# Mutating a nanobody against a NifU N-terminal domain protein

The target was the NIF system FeS cluster assembly NifU N-terminal domain-containing protein from Chloroflexota.

Target sequence: MYSRDVAEHFVNPRNVGTIENADGFGKASGGIRCPEDMAYVWIRVDDDRIVEITHKTLGCPVAIAASSMTCVMAENKTLEEAEGITQVLVIEALGGVPEAKADSIVAVEALRQAIADYRERGGQRSGGEV

Starting nanobody: QVQLVESGGGLVQAGGSLRLSCAASGRTFSIIAMGWFRQAPGKEREFVAAIIVEGGSPYYADSVKGRFTISRDNAKNTVYLQMNSLKPEDTAVYYCAARGAREVPGIRASDWKYWGQGTQVTVSS

The predicted pose of the binder on its target:
């Protein structure tokens, strides 16, 4: 049974889209229970801070809602603060998710990959696309 | 293919109640959300309410929250919209809508793939 916050963030997700010439790009897929779920995350960074973040997510209501919440939590955070966003924190912000759907929280790893991508390239932008 | 058929529209006085039904048929296994939109003459279709097929809390537009209730009969692939405390501004054609996992999520009419033909609701003062 999906919470009110999962339903809201699934039906009306925030930050859906891409970023042209993004500073970082990442993607991640779900685990054993949700292998078809996929999240793509784009970030724009200014002065070590995420000034724009977007996602495109394929999957169940939890996958989409978690991507929406992850982006909301990461907006305007420093890279270090954004790296502190965990699956547990996203679940708590969503008011809980069914245990079987925890593998659908794929955007947290996608965000970490986007930050790693940015750091590996020394801040050079890429046009990551799905 | 998914077909959606609405029923239950009609004329009702302000303050009254009405219950809309929408039956889904066809390849319903692909649907993950069902909902209602409405369109008054000369206006765009606007989101009213939605429910996740697997279950959980419904989601409502602010203009109907507290007055409308969306529910689903899983066995019949049917969603309902119970409309209470109806106002003249609720007058519109009400459309049932559905979408799958591969559609872009959102509350704009363009975000939803399957549509019924609509049912007229008229609220007189």
């Amino acid at each position: 049974m999906y919470s009110r916050d999962v339903a809201e963030h699934f039906v009306n997700p925030r930050n859906v889209g891409t970023i042209e010439n993004a500073d970082g790009f990442g993607k991640a897929s779900g685990g054993i229970r949700c292998p078809e779920d996929m999240a793509y995350v784009w970030i724009r960074v200014d002065d070590d801070r995420i000034v724009e973040i977007t996602h495109k997510t394929l999957g169940c209501p939890v996958a989409i809602a978690a991507s929406s919440m992850t982006c909301v939590m990461a907006e305007n955070k420093t890279l270090e603060e954004a790296e502190g966003i965990t699956q547990v924190l996203v679940i708590e912000a969503l008011g809980g998710v069914p245990e079987a759907k925890a593998d659908s929280i794929v955007a947290v790893e996608a965000l970490r990959q986007a930050i790693a991508d940015y750091r590996e390239r020394g801040g050079q932008r890429s046009g990551g696309e799905v | 293919q998914v077909q959606l058929v609405e029923s239950g529209g009609g004329l009702v006085q302000a303050g009254g109640s009405l219950r809309l039904s929408c039956a889904a048929s066809g390849r319903t296994f692909s649907i993950i959300a069902m909902g209602w939109f409405r369109q008054a003459p000369g206006k765009e279709r606007e989101f009213v309410a939605a429910i996740i097929v697997e279950g959980g809390s419904p989601y409502y537009a602010d203009s109907v929250k507290g007055r409308f209730t969306i529910s689903r009969d899983n066995a019949k692939n049917t969603v309902y919209l119970q409309m209470n405390s109806l106002k003249p501004e609720d007058t519109a054609v009400y459309y049932c809508a559905a979408r799958g996992a591969r559609e872009v999520p959102g509350i704009r009419a363009s975000d939803w793939k399957y549509w019924g033909q609509g049912t007229q609701v008229t609220v007189s003062s």

All structures and binding effects were computed rather than measured, and may be mistaken.

## Round 1: p.Pro105Met

Methionine replaced the binder's CDR3 residue Pro105 (numbered sequentially along the chain), which rested against target Pro13 and Ile64. Predicted affinity decreased sharply, so the starting design remained the incumbent, or best so far. The variant could not be placed reliably on the target. A long, flexible side chain may have been a poor substitute for the compact ring.

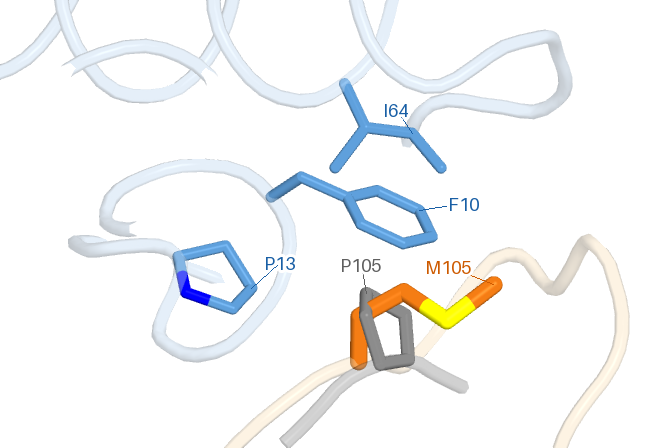
The p.Pro105Met site, with the old side chain gray, the new one orange, and target Phe10, Pro13 and Ile64 blue. Only one of the repeated predictions is pictured each time, with dashes for its possible hydrogen bonds; a bond that most other predictions lack is treated as absent in the text.

## Round 2: p.Ala101Arg

Ala101 in CDR3, which only grazed target Gly59, became arginine. The mutation was predicted to improve binding and was carried forward. Arg101 lay against Gly59 and formed a salt bridge with target Asp37, so reaching this negative charge probably explained the gain. Elsewhere, binder Ser57 rearranged its hydrogen bond to target Tyr2 and lost contact with target Arg4.

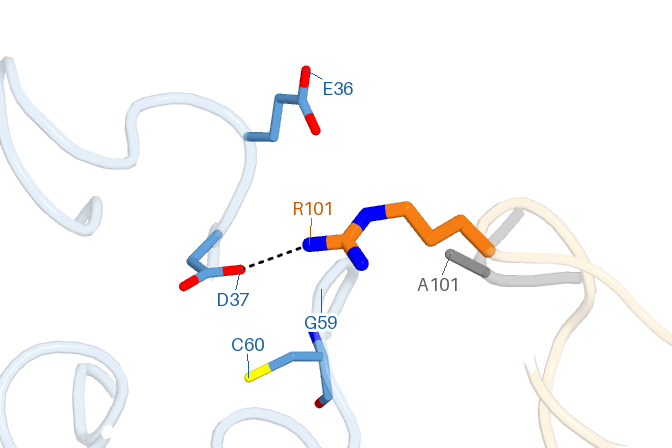
The p.Ala101Arg site with target Glu36, Asp37, Gly59 and Cys60.

## Round 3: p.Ala50Gln

Glutamine was substituted for CDR2 residue Ala50, which touched target Val11. The variant was far inferior by the score and was discarded. No dependable binding pose emerged, perhaps because a larger, polar side chain could not fit beside the hydrophobic valine.

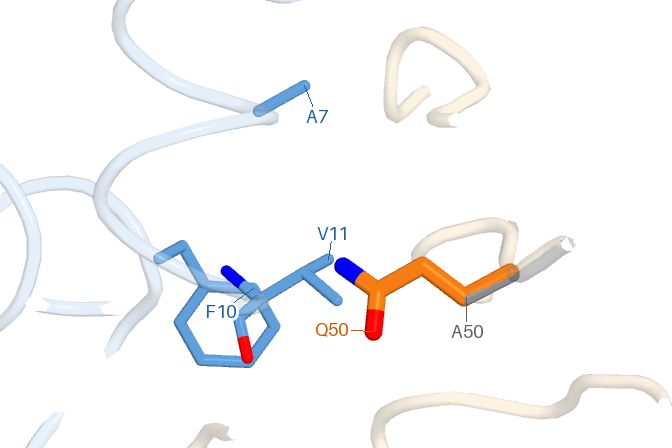
The p.Ala50Gln variant laid onto the earlier pose, with target Ala7, Phe10 and Val11.

## Round 4: p.Ile107Pro

Ile107 in CDR3, in contact with target Val11 and Asn12, was changed to proline. This was expected to reduce affinity greatly, and the incumbent stood. Pro107 kept only the Asn12 contact, binder Gly106 lost its backbone hydrogen bond to Val11, and binder Pro105 left target Pro13. Proline's restricted backbone probably distorted this stretch of the loop.

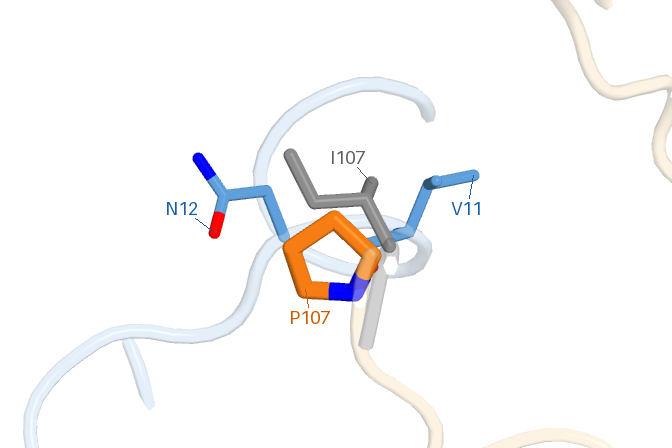
The p.Ile107Pro site with target Val11 and Asn12.

## Round 5: p.Ala50Ile

Binder Ala50, beside target Val11, was next replaced with isoleucine. Predicted affinity decreased steeply, and alanine was retained. Ile50 still touched Val11, but framework Phe47 no longer did, and the valine's backbone hydrogen bond shifted from binder Gly106 to Ile107. Together with the glutamine result, this suggested too little room for a larger residue, whether polar or hydrophobic.

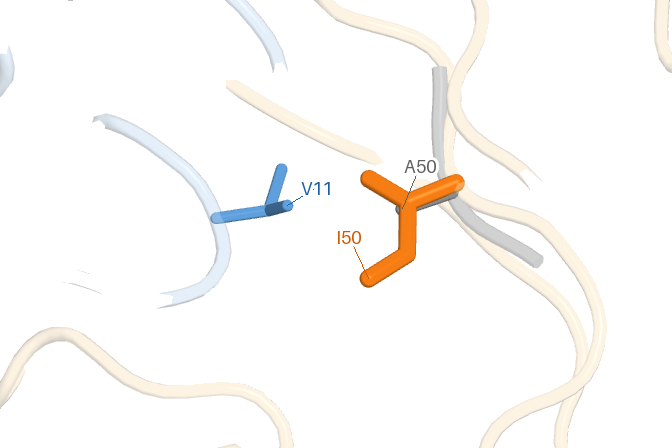
The p.Ala50Ile site with target Val11.

## Round 6: p.Pro105Thr

Threonine took the place of binder Pro105, whose ring met target Pro13 and Ile64. The mutation was predicted to impair binding and was not kept. Thr105 retained Pro13 and hydrogen-bonded to the backbone of target Phe10, but the Ile64 contact disappeared, as did binder Gly106's bond to target Val11. The new hydrogen bond apparently could not make up for proline's packing and rigidity.

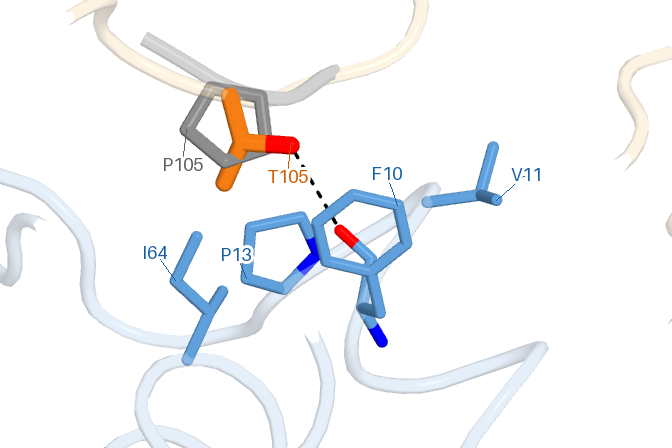
The p.Pro105Thr site with target Phe10, Val11, Pro13 and Ile64.

## Round 7: p.Gly55Leu

Gly55 in CDR2, which brushed target Met1, became leucine. By the score, the variant was much inferior to the incumbent, which stayed. Its placement was too uncertain for contacts to explain the result. Glycine permits backbone angles that other residues resist, and the loop may have needed that freedom.

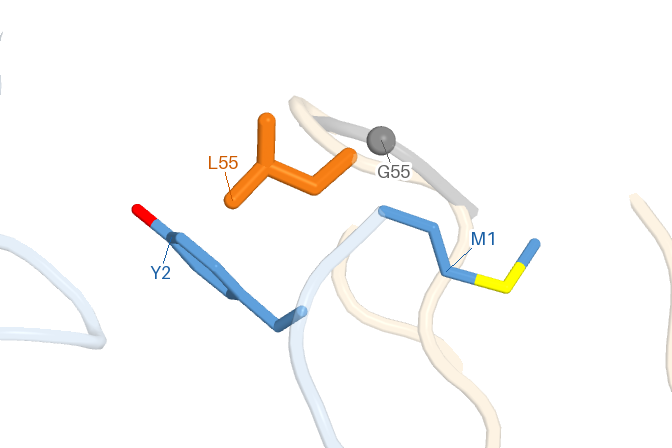
The p.Gly55Leu site with target Met1 and Tyr2.

## Round 8: p.Ile107Gln

Binder Ile107, lying against target Val11 and Asn12, was exchanged for glutamine. A large decrease in predicted affinity left the incumbent in place. Gln107 scarcely reached Val11, and binder Gly106 again lost its backbone bond to that residue. Both replacements at 107 thus gave up packing against the valine, suggesting that isoleucine's hydrophobic bulk helped seat the loop.

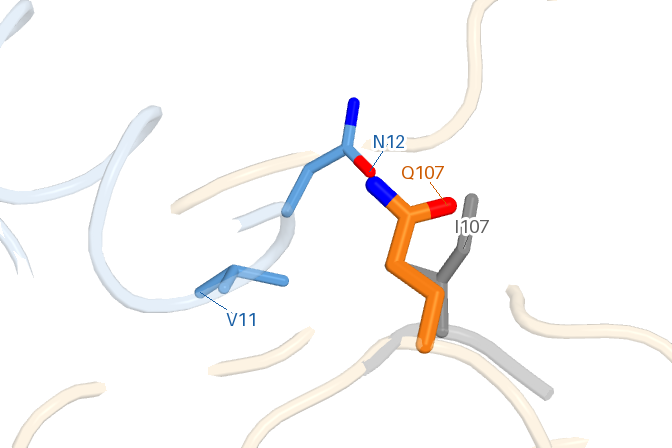
The p.Ile107Gln site with target Val11 and Asn12.

## Round 9: p.Pro105Ala

Alanine was tried in place of binder Pro105, the partner of target Pro13 and Ile64. The mutation was expected to reduce affinity and was dropped. Ala105 touched Pro13 but not Ile64. Alanine and threonine had cost less than methionine, implying that the site favored a compact residue, ideally one that also reached Ile64.

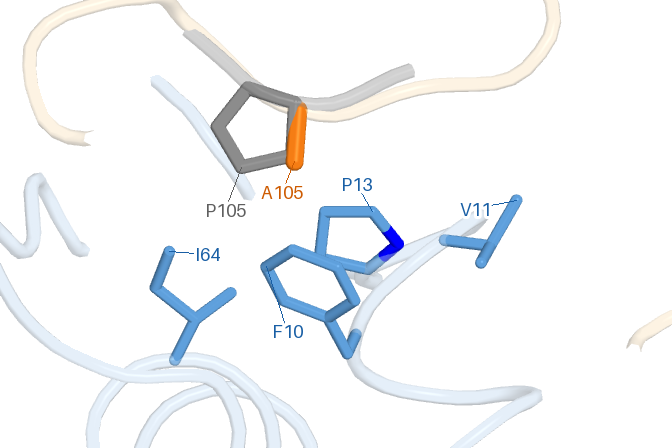
The p.Pro105Ala site with target Phe10, Val11, Pro13 and Ile64.

## Round 10: p.Ile52Pro

Ile52 in CDR2, nestled among target Tyr2, Ala7, Phe10 and Pro61, became proline. This was predicted to impair binding severely, so isoleucine stayed. The modelled complex had no trustworthy arrangement. Proline probably filled this hydrophobic patch less well and may also have disturbed the binder's backbone.

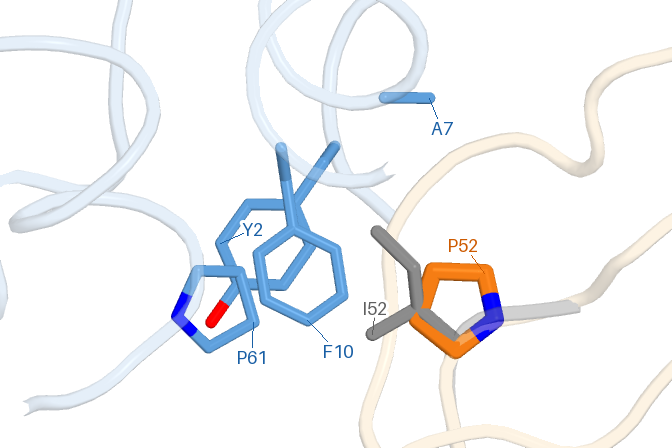
The p.Ile52Pro variant laid onto the earlier pose, with target Tyr2, Ala7, Phe10 and Pro61.

## Round 11: p.Glu54Thr

Threonine replaced CDR2 residue Glu54, which hydrogen-bonded to target Tyr2 and formed a salt bridge with target Lys101. Predicted affinity decreased greatly, and the incumbent held. New contacts could not be assigned reliably. Being shorter and uncharged, threonine presumably could not serve both of glutamate's partners.

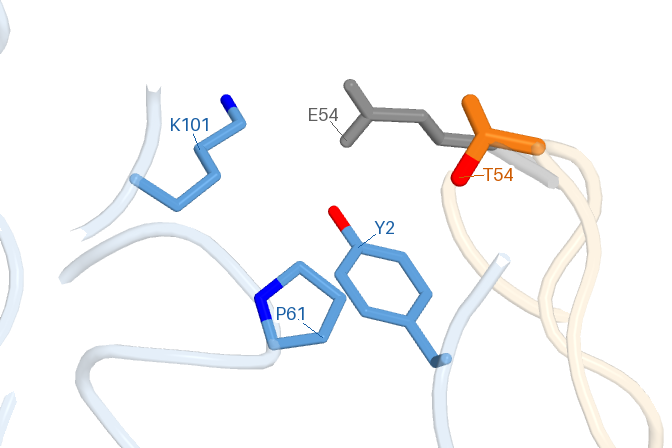
The p.Glu54Thr site with target Tyr2, Pro61 and Lys101.

## Round 12: p.Tyr59Arg

Tyr59 in CDR2, which lay across target Glu8, Val11 and Asn12, was mutated to arginine. Far inferior by the score, the variant was set aside. Although arginine might in principle have paired with Glu8, no convincing pose was found. This surface may have needed the broad, flat aromatic ring.

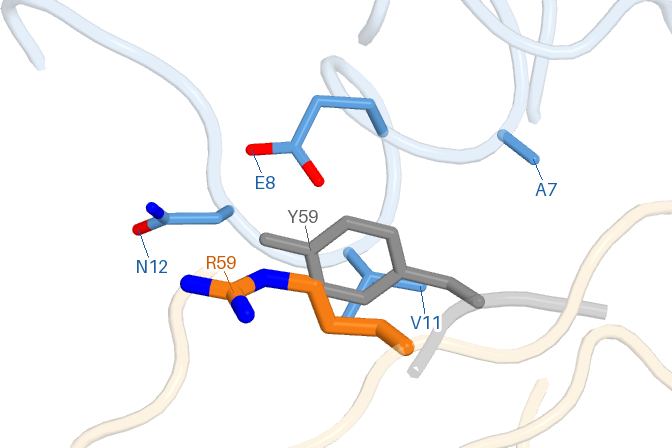
The p.Tyr59Arg site with target Ala7, Glu8, Val11 and Asn12.

## Round 13: p.Glu54Phe

Binder Glu54, the polar partner of target Tyr2 and Lys101, was changed to phenylalanine. The mutation was expected to reduce affinity sharply and was rejected. Again the pose was uncertain. Small polar and large aromatic replacements had both fared badly, pointing to the carboxylate as the likely requirement.

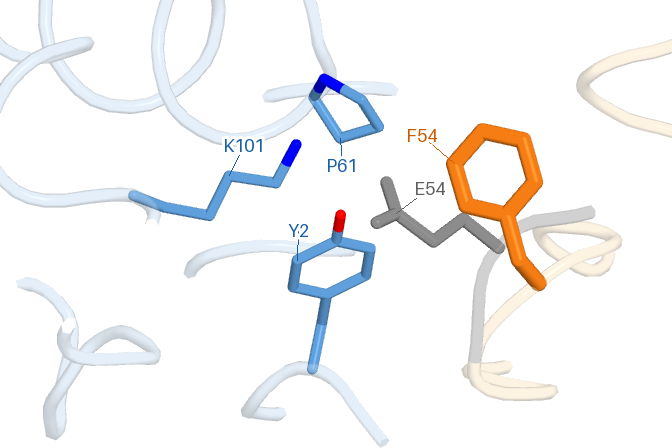
The p.Glu54Phe site with target Tyr2, Pro61 and Lys101.

## Round 14: p.Ile32Gln

Ile32 in CDR1, which leaned on target Phe10, became glutamine. Predicted affinity increased, and Gln32 joined Arg101 in the incumbent. Glutamine preserved the Phe10 contact and added a hydrogen bond to the backbone of target Gly59, the probable source of the gain. Binder Gly106 lost its bond to target Val11, so that loss alone did not necessarily make a design inferior.

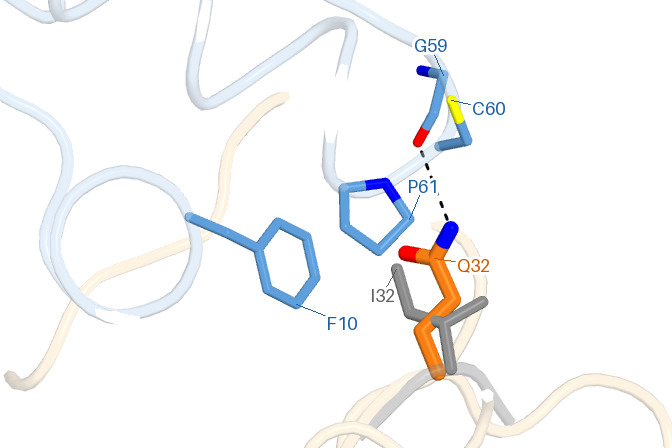
The p.Ile32Gln site with target Phe10, Gly59, Cys60 and Pro61.

## Round 15: p.Glu103Asp

Glu103 in CDR3, in marginal contact with target Leu58, was shortened to aspartate. The variant was superior by the score and became the incumbent. Asp103 itself made no persistent target contact. However, binder Arg99 gained a hydrogen bond to the backbone of target Val11, and binder Arg101 packed against target Glu36 and bonded to its backbone. The benefit may therefore have come indirectly, through a resettling of the loop.

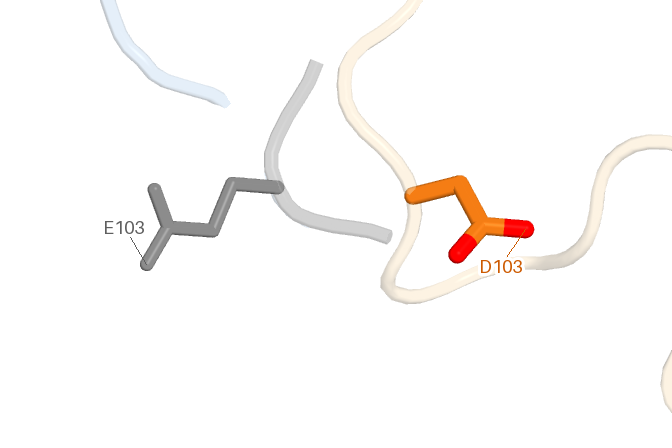
The p.Glu103Asp site, with the old binder laid onto the new pose and no target residue near enough to draw.

## Round 16: p.Asp103Met

Methionine replaced binder Asp103, which had no steady partner on the target. Predicted affinity was essentially unchanged, so aspartate remained. Met103 touched target Tyr40, Lys56, Thr57 and Leu58, and binder Val104 reached target Val16. Binder Gly106's bond to target Val11, present again in the incumbent, was lost. Gains and losses may have cancelled, but contacts alone did not explain why such different residues fared alike.

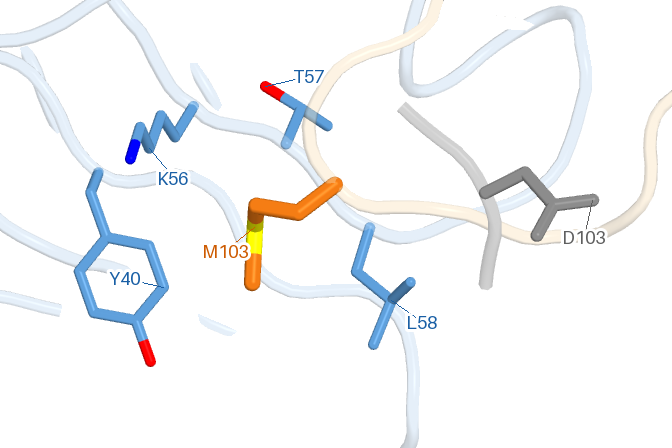
The p.Asp103Met site, with the old binder laid onto the new pose, beside target Tyr40, Lys56, Thr57 and Leu58.

## The design with p.Ile32Gln, p.Ala101Arg and p.Glu103Asp

The best design overall came from round 15. It carried these three mutations, had a confidently modelled interface, and was far superior to the starting nanobody by the score.

Final nanobody: QVQLVESGGGLVQAGGSLRLSCAASGRTFSIQAMGWFRQAPGKEREFVAAIIVEGGSPYYADSVKGRFTISRDNAKNTVYLQMNSLKPEDTAVYYCAARGRRDVPGIRASDWKYWGQGTQVTVSS

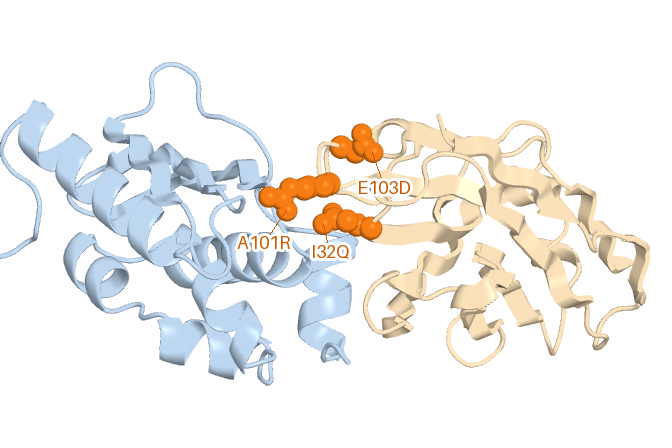
The final complex, with the target pale blue, the binder pale orange, and the mutated side chains as orange spheres.

## What the predictions favored

The predictions favored a close, largely hydrophobic fit around target Phe10 and Val11. On the binder, this meant a small alanine at 50, isoleucines at 52 and 107, and an aromatic tyrosine at 59, with a compact proline at 105 spanning target Pro13 and Ile64.

Around that core, they favored polar binder residues able to reach specific partners: Glu54 for target Tyr2 and Lys101, Arg101 for target Asp37, and Gln32 for the backbone of target Gly59. At binder position 103, aspartate was preferred to glutamate, and methionine's extra contacts brought no further advantage.

The binder changes to avoid, by these predictions, were added bulk at 50 or 55, proline at 52 or 107, a polar residue at 107, and loss of the carboxylate at 54 or the rings at 59 and 105.